The starting design is a 112-residue nanobody for which the model finds no confident placement on its target, a eukaryotic KOW domain-containing protein. All structures and binding effects described here are predictions, and none is an experimental result.

Target: MSSPLSKELREKHSVRAMPIRRDDEVTVVRGTYKGREGKVVQVYRKKWVIHIERVTREKVNGASAPIGIHPSNVVINKLKLDHSRQAVLDRKGKKESMQEVSPNNDLSLHDH

Starting nanobody: EVQLVESGGGLVQAGGSLRLSCVASGIDIKYGSTAWYRQPPGNERDWVATIIDDNTFYADSVKGRFTVSRDNAKNTLYLQMNSLEPEDTATYYCWDGRHRIWGQGTLVTVSS

Predicted complex (target, then binder):
């Protein structure tokens, strides 16, 4: 259950998409709520939806109900990082950058 | 210091135009998700417009009249407001989603 990264994050990490997680910050880019942004508060893998902070509808009786958003309709603009997630970013970033072969024992430079 | 500073608000007659600016300092808004909100007198803060990467999104009440843009060299977000109506009277706030910060607001008053 993955979402595309923002342009900034793709450039920073050399990764195009990541599995969506609670506490990631996203912007809705498709559908009725496009343009809305917030923190992911719930991920429902069985239903293939997420709930985003402050993206709700008001029922006729005045109560708020969360809106289910499909992960393909959002862009991650801030990743929640921890050690395990950074390791995933590093692994995926190396795979995507391996198409640029460096033939020497260079301590480059590109984000390790 | 990290802040967003709005300017360009004022009194304008219905049918008129204003351009609001939001200058960021201490943070870079170049690629992130940034937005305009407004708070009419006595009401809650409402979403107006969002820009993320090269995509722009607008609330239905302002589509066709307002345009959001960003000048990355000046680290500045703009809101061009045309065909203003009295219902557009509000304090307008800049919001940065990556850092979850607000500007101080700039008051727009549209007189009939």
């Amino acid at each position: 259950m993955s979402s595309p990264l923002s342009k900034e994050l793709r450039e920073k990490h050399s990764v195009r998409a990541m599995p969506i997680r609670r506490d990631d910050e996203v912007t809705v880019v498709r559908g009725t709520y496009k343009g809305r942004e917030g923190k992911v508060v719930q991920v429902y893998r069985k239903k293939w939806v997420i709930h985003i902070e402050r993206v709700t509808r008001e029922k006729v009786n005045g109560a708020s109900a969360p809106i289910g958003i499909h992960p393909s309709n959002v862009v991650i603009n801030k990743l929640k990082l921890d050690h395990s997630r950074q390791a995933v970013l590093d692994r995926k970033g190396k795979k995507e950058s391996m198409q640029e072969v460096s033939p020497n024992n260079d301590l480059s430079l590109h984000d390790h | 210091e990290v802040q967003l500073v709005e300017s360009g608000g004022g009194l304008v007659q219905a049918g008129g135009s204003l351009r609001l600016s939001c200058v960021a300092s201490g943070i870079d808004i170049k690629y992130g998700s940034t937005a305009w909100y407004r708070q009419p007198p006595g009401n809650e803060r409402d979403w107006v417009a969002t820009i993320i990467d090269d995509n722009t999104f607008y609330a239905d009440s302002v589509k066709g009249r307002f345009t959001v843009s960003r000048d990355n060299a000046k680290n500045t977000l703009y809101l061009q407001m045309n065909s203003l109506e009295p219902e557009d009277t509000a304090t307008y706030y800049c919001w940065d989603g990556r850092h979850r910060i607000w500007g101080q607001g700039t008051l727009v008053t549209v007189s009939s």

Residues are numbered sequentially along each chain, not by an antibody scheme. Each design is built on, and compared with, the best so far, called the baseline. Edits are always to the binder.

## Design 1: an acid in CDR3

Arg98→Asp underperforms in silico. The edit reverses a charge, but neither version has a reliable pose, so contacts cannot explain the result.

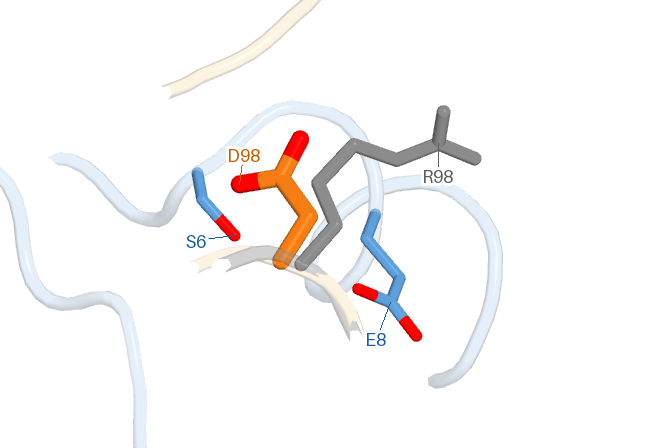
Arg98→Asp near target Ser6 and Glu8, with the old binder overlaid on the new pose, the old side chain gray, the new one orange and target residues blue. These views use one predicted model apiece and draw its polar contacts as dashes; the description keeps to bonds found in a majority of the models.

## Design 2: a lysine in CDR2

Thr50→Lys is disfavored by the calculation. A long, positive side chain replaces a short, neutral one, and the placement stays too uncertain to interpret.

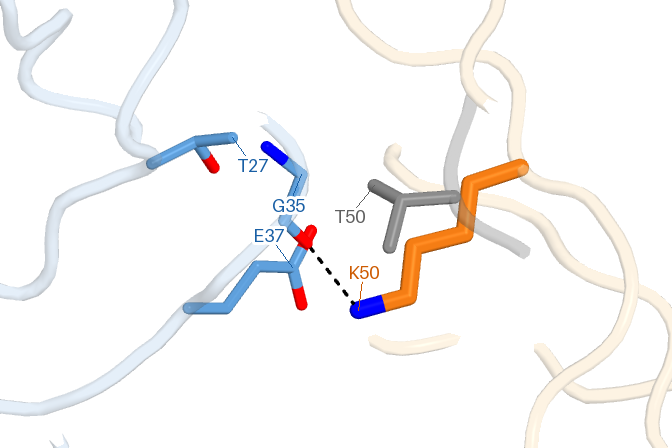
Thr50→Lys with target Thr27, Gly35 and Glu37.

## Design 3: a ring in CDR1

Thr34→Phe is predicted to be beneficial and becomes the baseline. Phe34 makes no persistent target contact, so it may act indirectly, perhaps by supporting neighboring loops.

The binder now has a definite pose. Its Tyr31, Asp53 and Arg98 meet the target's helix at Lys7 and Glu8, while Ser33, Thr50, Ile52 and Phe57 lie against the target's strands and adjoining loop.

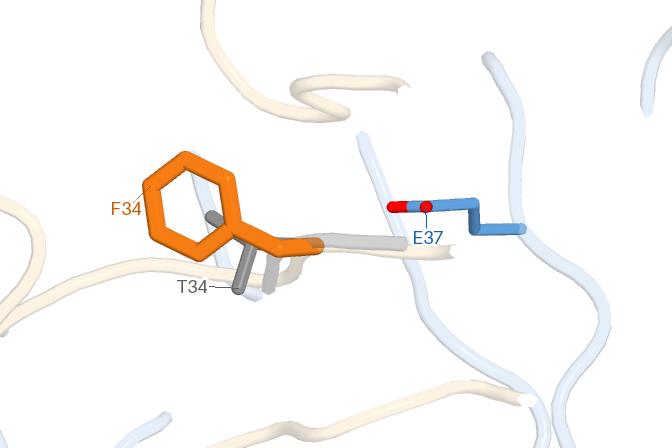
Thr34→Phe with target Glu37.

## Design 4: a longer acid

Asp53→Glu makes this CDR2 variant less likely to bind, by the model. Both acids rest against target Lys7 and hydrogen-bond to its backbone. The extra methylene adds no contact here, and the reason for the loss is unclear.

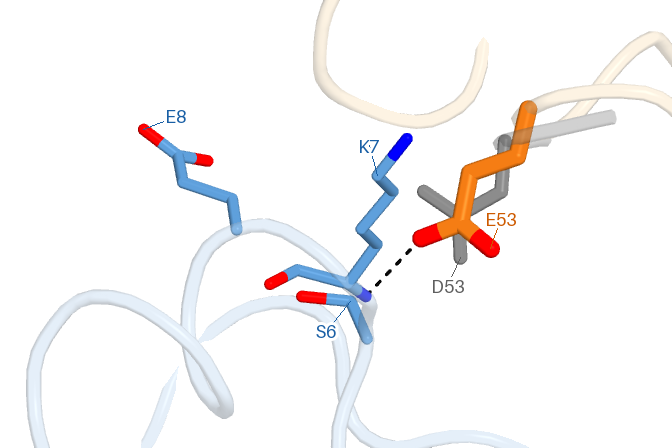
Asp53→Glu with target Ser6, Lys7 and Glu8.

## Design 5: an amide at 33

Ser33→Gln is strongly disfavored by the calculation. In the baseline, this CDR1 serine hydrogen-bonds to Thr27 on a target strand; with glutamine, the binder has no dependable pose. Glutamine can also form hydrogen bonds, so its length is the likelier problem.

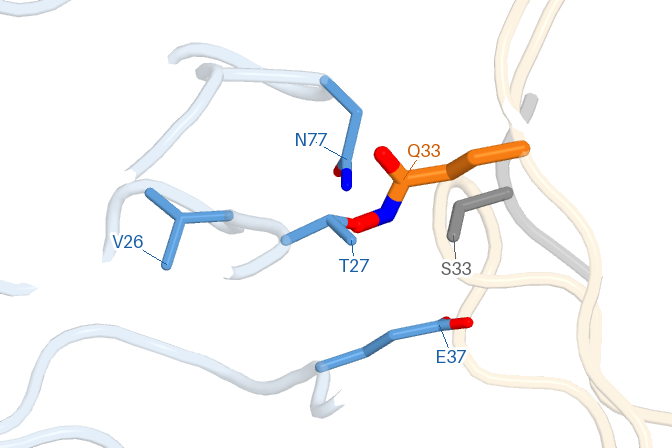
Ser33→Gln with target Val26, Thr27, Glu37 and Asn77.

## Design 6: edits across CDR1 and CDR2

Phe34→Tyr + Ile52→Leu + Asp54→Arg is predicted to be neutral, and the baseline stays. Tyr34 only grazes target Glu37, and Leu52 covers target Thr27 and Val75 as isoleucine does. Arg54 gives up the aspartate's faint contact with target Lys7. Little changes at the interface, although opposing effects could cancel.

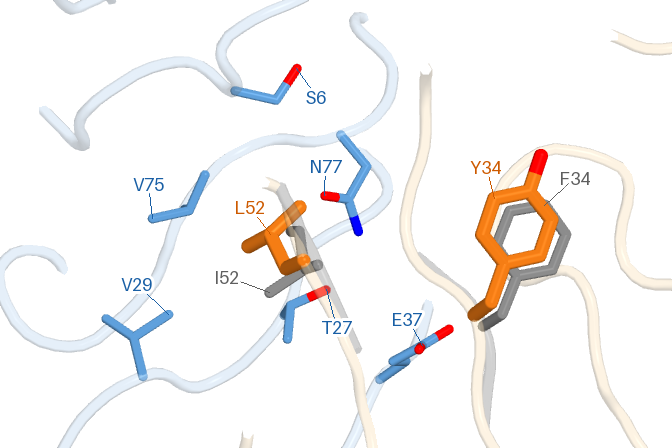
Ile52→Leu and Phe34→Tyr with target Thr27, Val29, Glu37 and Val75.

## Design 7: moving the rings

Ser33→Tyr + Phe34→Ser + Phe57→Ile underperforms badly in silico, and its placement becomes uncertain. It replaces the serine bonded to target Thr27, the ring introduced at 34, and the CDR2 ring lying on target Val29, Lys34 and Gly35. Any of these could be responsible.

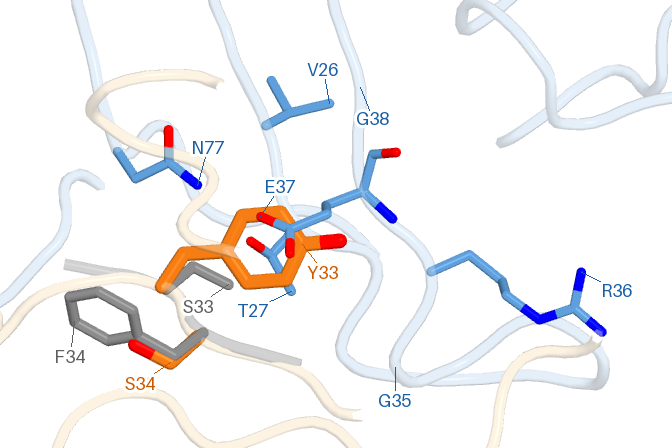
Ser33→Tyr and Phe34→Ser, overlaid on the earlier pose, with target Thr27, Glu37 and Asn77.

## Design 8: a serine at 52

Ile52→Ser is predicted to be deleterious. Isoleucine packs against target Thr27 and Val75, whereas serine merely brushes target Thr27 and Asn77. A small polar group probably cannot bury the methyl groups of this patch as isoleucine or leucine can.

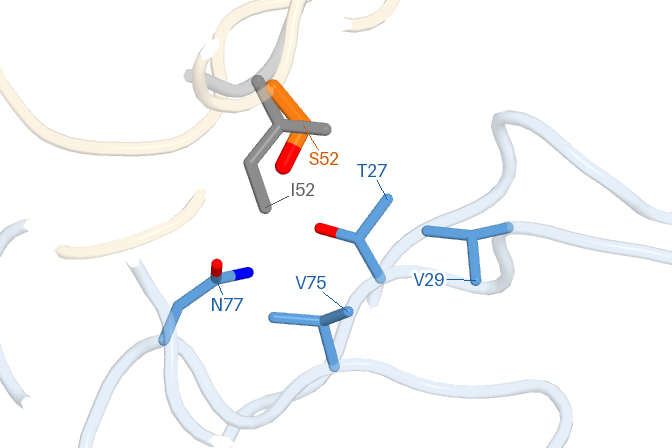
Ile52→Ser with target Thr27, Val75 and Asn77.

## Design 9: edits across CDR2 and CDR3

With Thr50→Arg + Phe57→Tyr + Arg98→Asn, the binder is much less likely to bind, by the model. No clear pose survives. In the baseline, Thr50 sits on target Gly35 and hydrogen-bonds to its backbone, Phe57 packs alongside, and Arg98 forms a salt bridge with target Glu8. Arginine may be too long for such a close backbone approach, but its effect is not isolated.

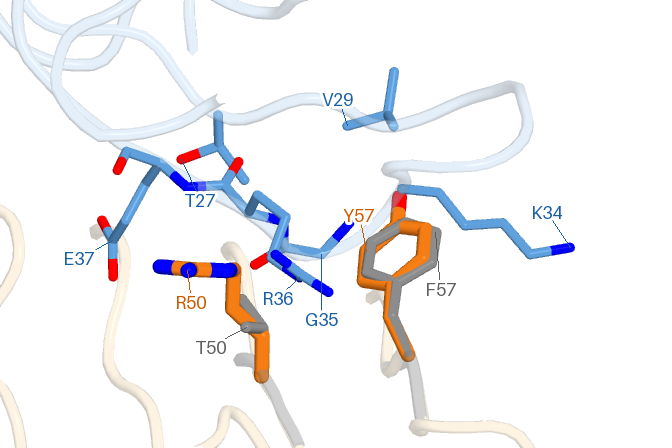
Phe57→Tyr and Thr50→Arg, overlaid on the earlier pose, with target Val29, Lys34 and Gly35.

## Design 10: larger side chains

The calculation heavily disfavors Gly32→Leu + Asp53→His + Phe57→Trp. The binder no longer settles in one place. Bulk is added where Gly32 skims target Glu8, where Asp53 bonds to target Lys7, and where Phe57 meets the target's loop. Crowding is plausible, though its source cannot be assigned.

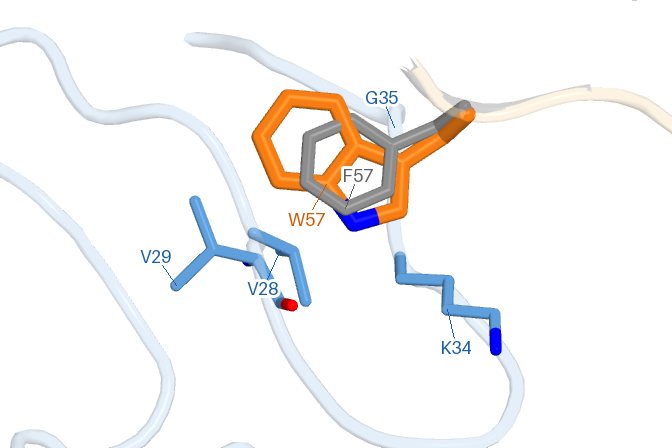
Phe57→Trp, overlaid on the earlier pose, with target Val28, Val29, Lys34 and Gly35.

## Design 11: conservative swaps

Tyr31→His + Ser33→Thr + Asp53→Glu is predicted to be highly deleterious, leaving no trustworthy pose. The edits shrink the ring that rests on target Glu8, add a methyl beside the bond to target Thr27, and repeat design 4's edit. Individually modest changes can together unsettle an interface.

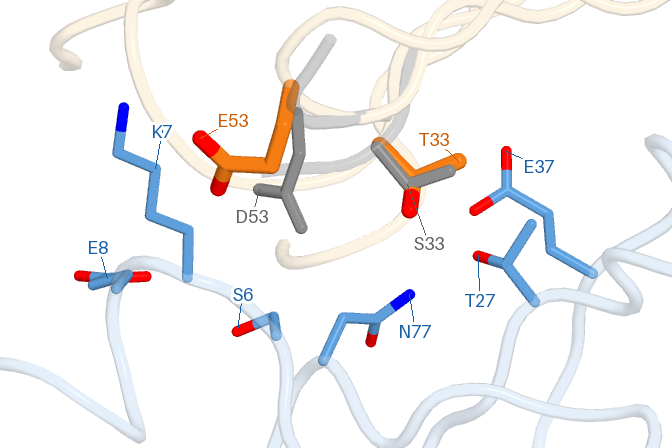
Ser33→Thr and Asp53→Glu, overlaid on the earlier pose, with target Lys7, Glu8 and Thr27.

## Design 12: an amide in CDR3

Arg98→Asn outperforms the baseline in silico and replaces it. The salt bridge to target Glu8 goes, but Asn98 hydrogen-bonds to the side chain and backbone of target Asn77, and through its own backbone to target Lys78. Binder Gly32 also gains a backbone bond to target Glu8, and Ser33 packs against target Asn77.

An amide both donates and accepts hydrogen bonds, and this network seems worth more than the salt bridge. The result also points to the other two edits as the trouble in design 9.

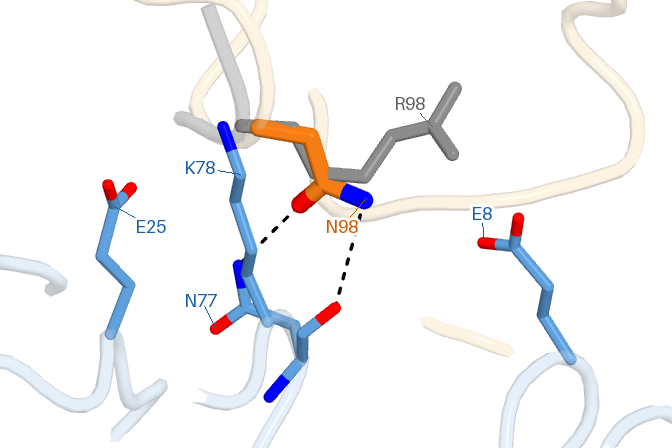
Arg98→Asn with target Glu8, Glu25, Asn77 and Lys78.

## Design 13: revisiting 53

On this baseline, Asp53→Glu underperforms by a wide margin in silico. Aspartate lies against target Ser6 and Lys7 and bonds to the Lys7 backbone; with glutamate, the pose is unresolved. The longer side chain may not fit the present arrangement.

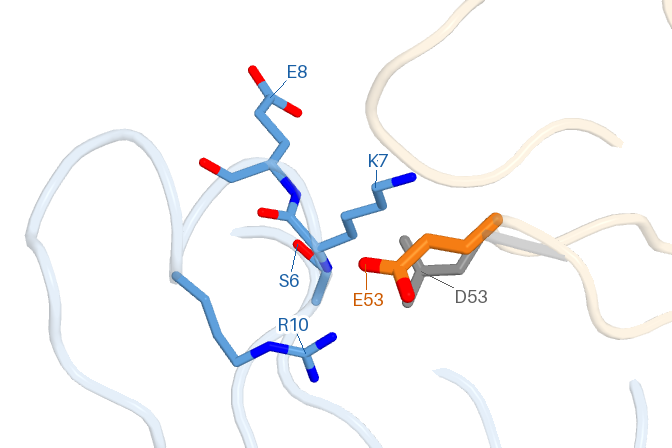
Asp53→Glu, overlaid on the earlier pose, with target Ser6, Lys7, Glu8 and Arg10.

## Design 14: an acid and two hydrophobes

Asp53→Glu + Asn55→Leu + Gly97→Phe is far less likely to bind, by the model. Its position on the target is uncertain. In the baseline, Asn55 has no lasting contact, and Gly97 in CDR3 lightly touches target Glu25, Glu37 and Asn77. Glu53 alone gives a similar result, so little can be learned about the other edits.

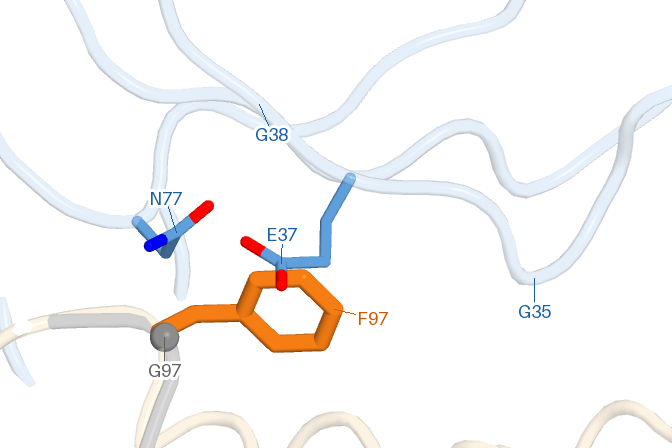
Gly97→Phe, overlaid on the earlier pose, with target Gly35, Glu37, Gly38 and Asn77.

## Design 15: a leucine and a ring

Ile52→Leu + Gly97→Phe is favored by the calculation, and both edits carry forward. Leu52 keeps the packing on target Thr27 and Val75. Phe97 lies across target Glu25, Glu37 and Gly38, where the glutamates' carbon chains and the bare glycine can support a flat ring.

Around it, binder Ser33 gains a hydrogen bond to target Glu37, Thr50 packs on that residue, and Asn98 bonds to target Glu25. The binder loses its Gly32 and Trp95 hydrogen bonds and Ser33's packing on target Asn77. The new contacts suggest a role for the ring, but the edits are not separated.

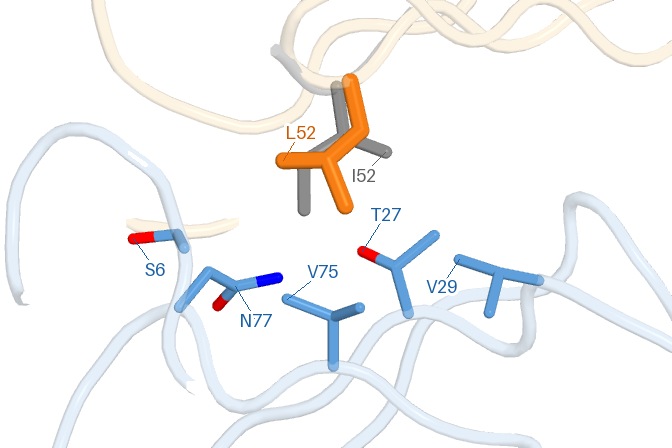
Ile52→Leu with target Thr27, Val29, Val75 and Asn77.

## Design 16: a leucine at 97

Phe97→Leu is predicted to be severely deleterious. Leucine packs on target Glu37 and Asn77, leaving Glu25 and Gly38. Binder Ser33 loses its bonds to target Thr27 and Glu37, and Thr50 loses its packing on Glu37. New bonds from binder Tyr37 and Trp95 to target Glu37, and from Asn98 to target Glu8, do not compensate. The ring's shape appears to matter beyond its hydrophobicity.

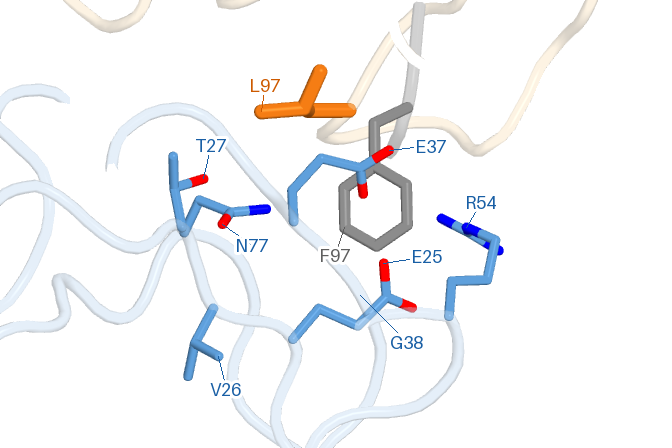
Phe97→Leu with target Glu25, Glu37, Gly38 and Asn77.

## Design 17: an amide at 99

His99→Asn performs about the same as the baseline in silico and is not kept. Neither side chain at this CDR3 position holds a contact with the target, which fits the result.

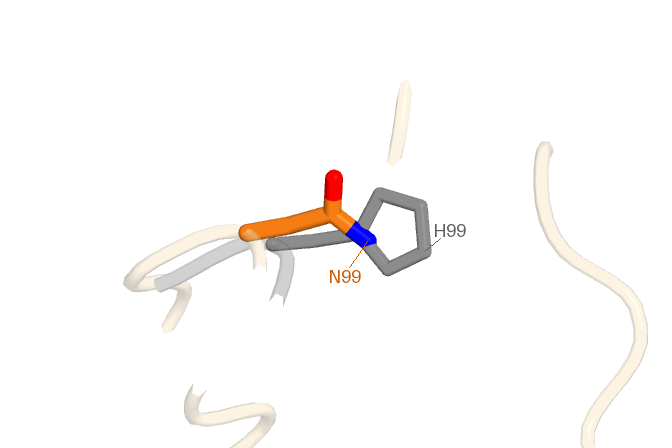
His99→Asn, with no target residue near enough to draw.

## Design 18: edits in all three CDRs

Tyr31→Trp + Asp53→Glu + His99→Asn is more likely to bind, by the model, and becomes the baseline. Trp31 gives up tyrosine's hydrogen bond to target Glu11, but its broader ring covers target Lys7 as well as Glu8. Glu53 packs on target Ser6 and Lys7 and bonds to the backbone of both Lys7 and Glu8. Asn99 remains out of contact.

A carboxylate suits the exposed backbone NH groups at the start of a helix. Yet Glu53 is disfavored alone on earlier baselines, so its fit probably depends on its surroundings, perhaps Trp31 or the edits of design 15. No single edit can be credited.

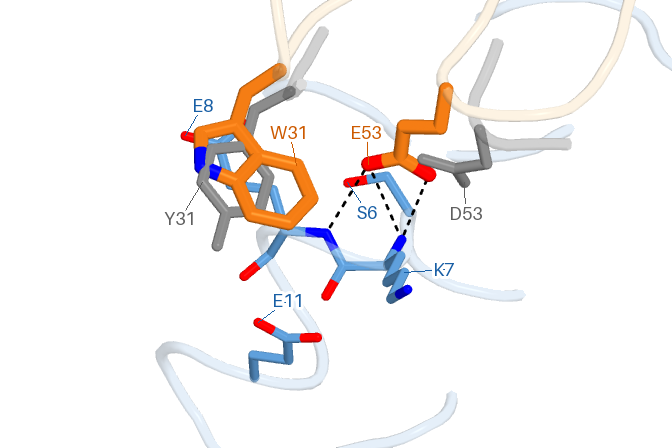
Asp53→Glu and Tyr31→Trp with target Ser6, Lys7, Glu8 and Glu11.

## What the target asks of a binder

Design 18 is the best overall. It has a confidently modelled interface and far outperforms the start in silico, carrying Trp31, Phe34, Leu52, Glu53, Phe97, Asn98 and Asn99.

Final nanobody: EVQLVESGGGLVQAGGSLRLSCVASGIDIKWGSFAWYRQPPGNERDWVATILEDNTFYADSVKGRFTVSRDNAKNTLYLQMNSLEPEDTATYYCWDFNNRIWGQGTLVTVSS

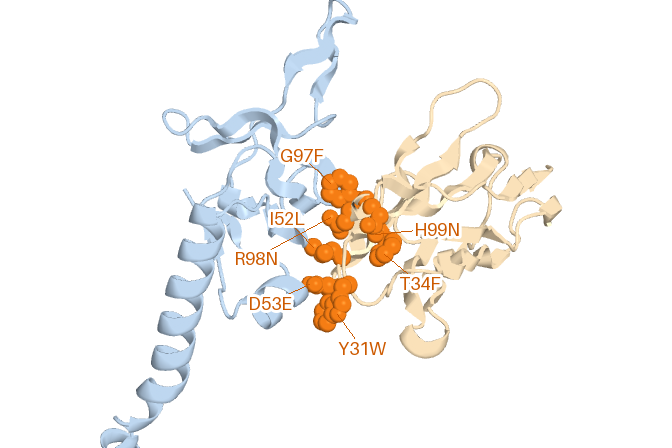
The final complex, with the target pale blue, the binder pale orange and side chains that differ from the start as orange spheres.

On the target's strands, the predictions favor a flat ring at binder position 97 over Glu25, Glu37 and Gly38, and leucine or isoleucine at 52 against Thr27 and Val75. Between these, small hydroxyl side chains fit: Ser33 bonds to target Thr27 and Glu37, and Thr50 to the Gly35 backbone. An amide at 98 reaches target Glu25 and Asn77.

At the target's helix, the favored design has a large aromatic at 31 and an acid at 53. An aromatic at 34 helps without steady contact. Binder Phe57 on the target's loop, framework Trp47 on target Gly35 and Arg36, and Arg100's salt bridge to target Glu25 complete the interface, though none is tested alone.

The predictions argue against long side chains at 33 and 50, serine at 52, leucine in place of the ring at 97, and lengthening the acid at 53 without considering its neighbors.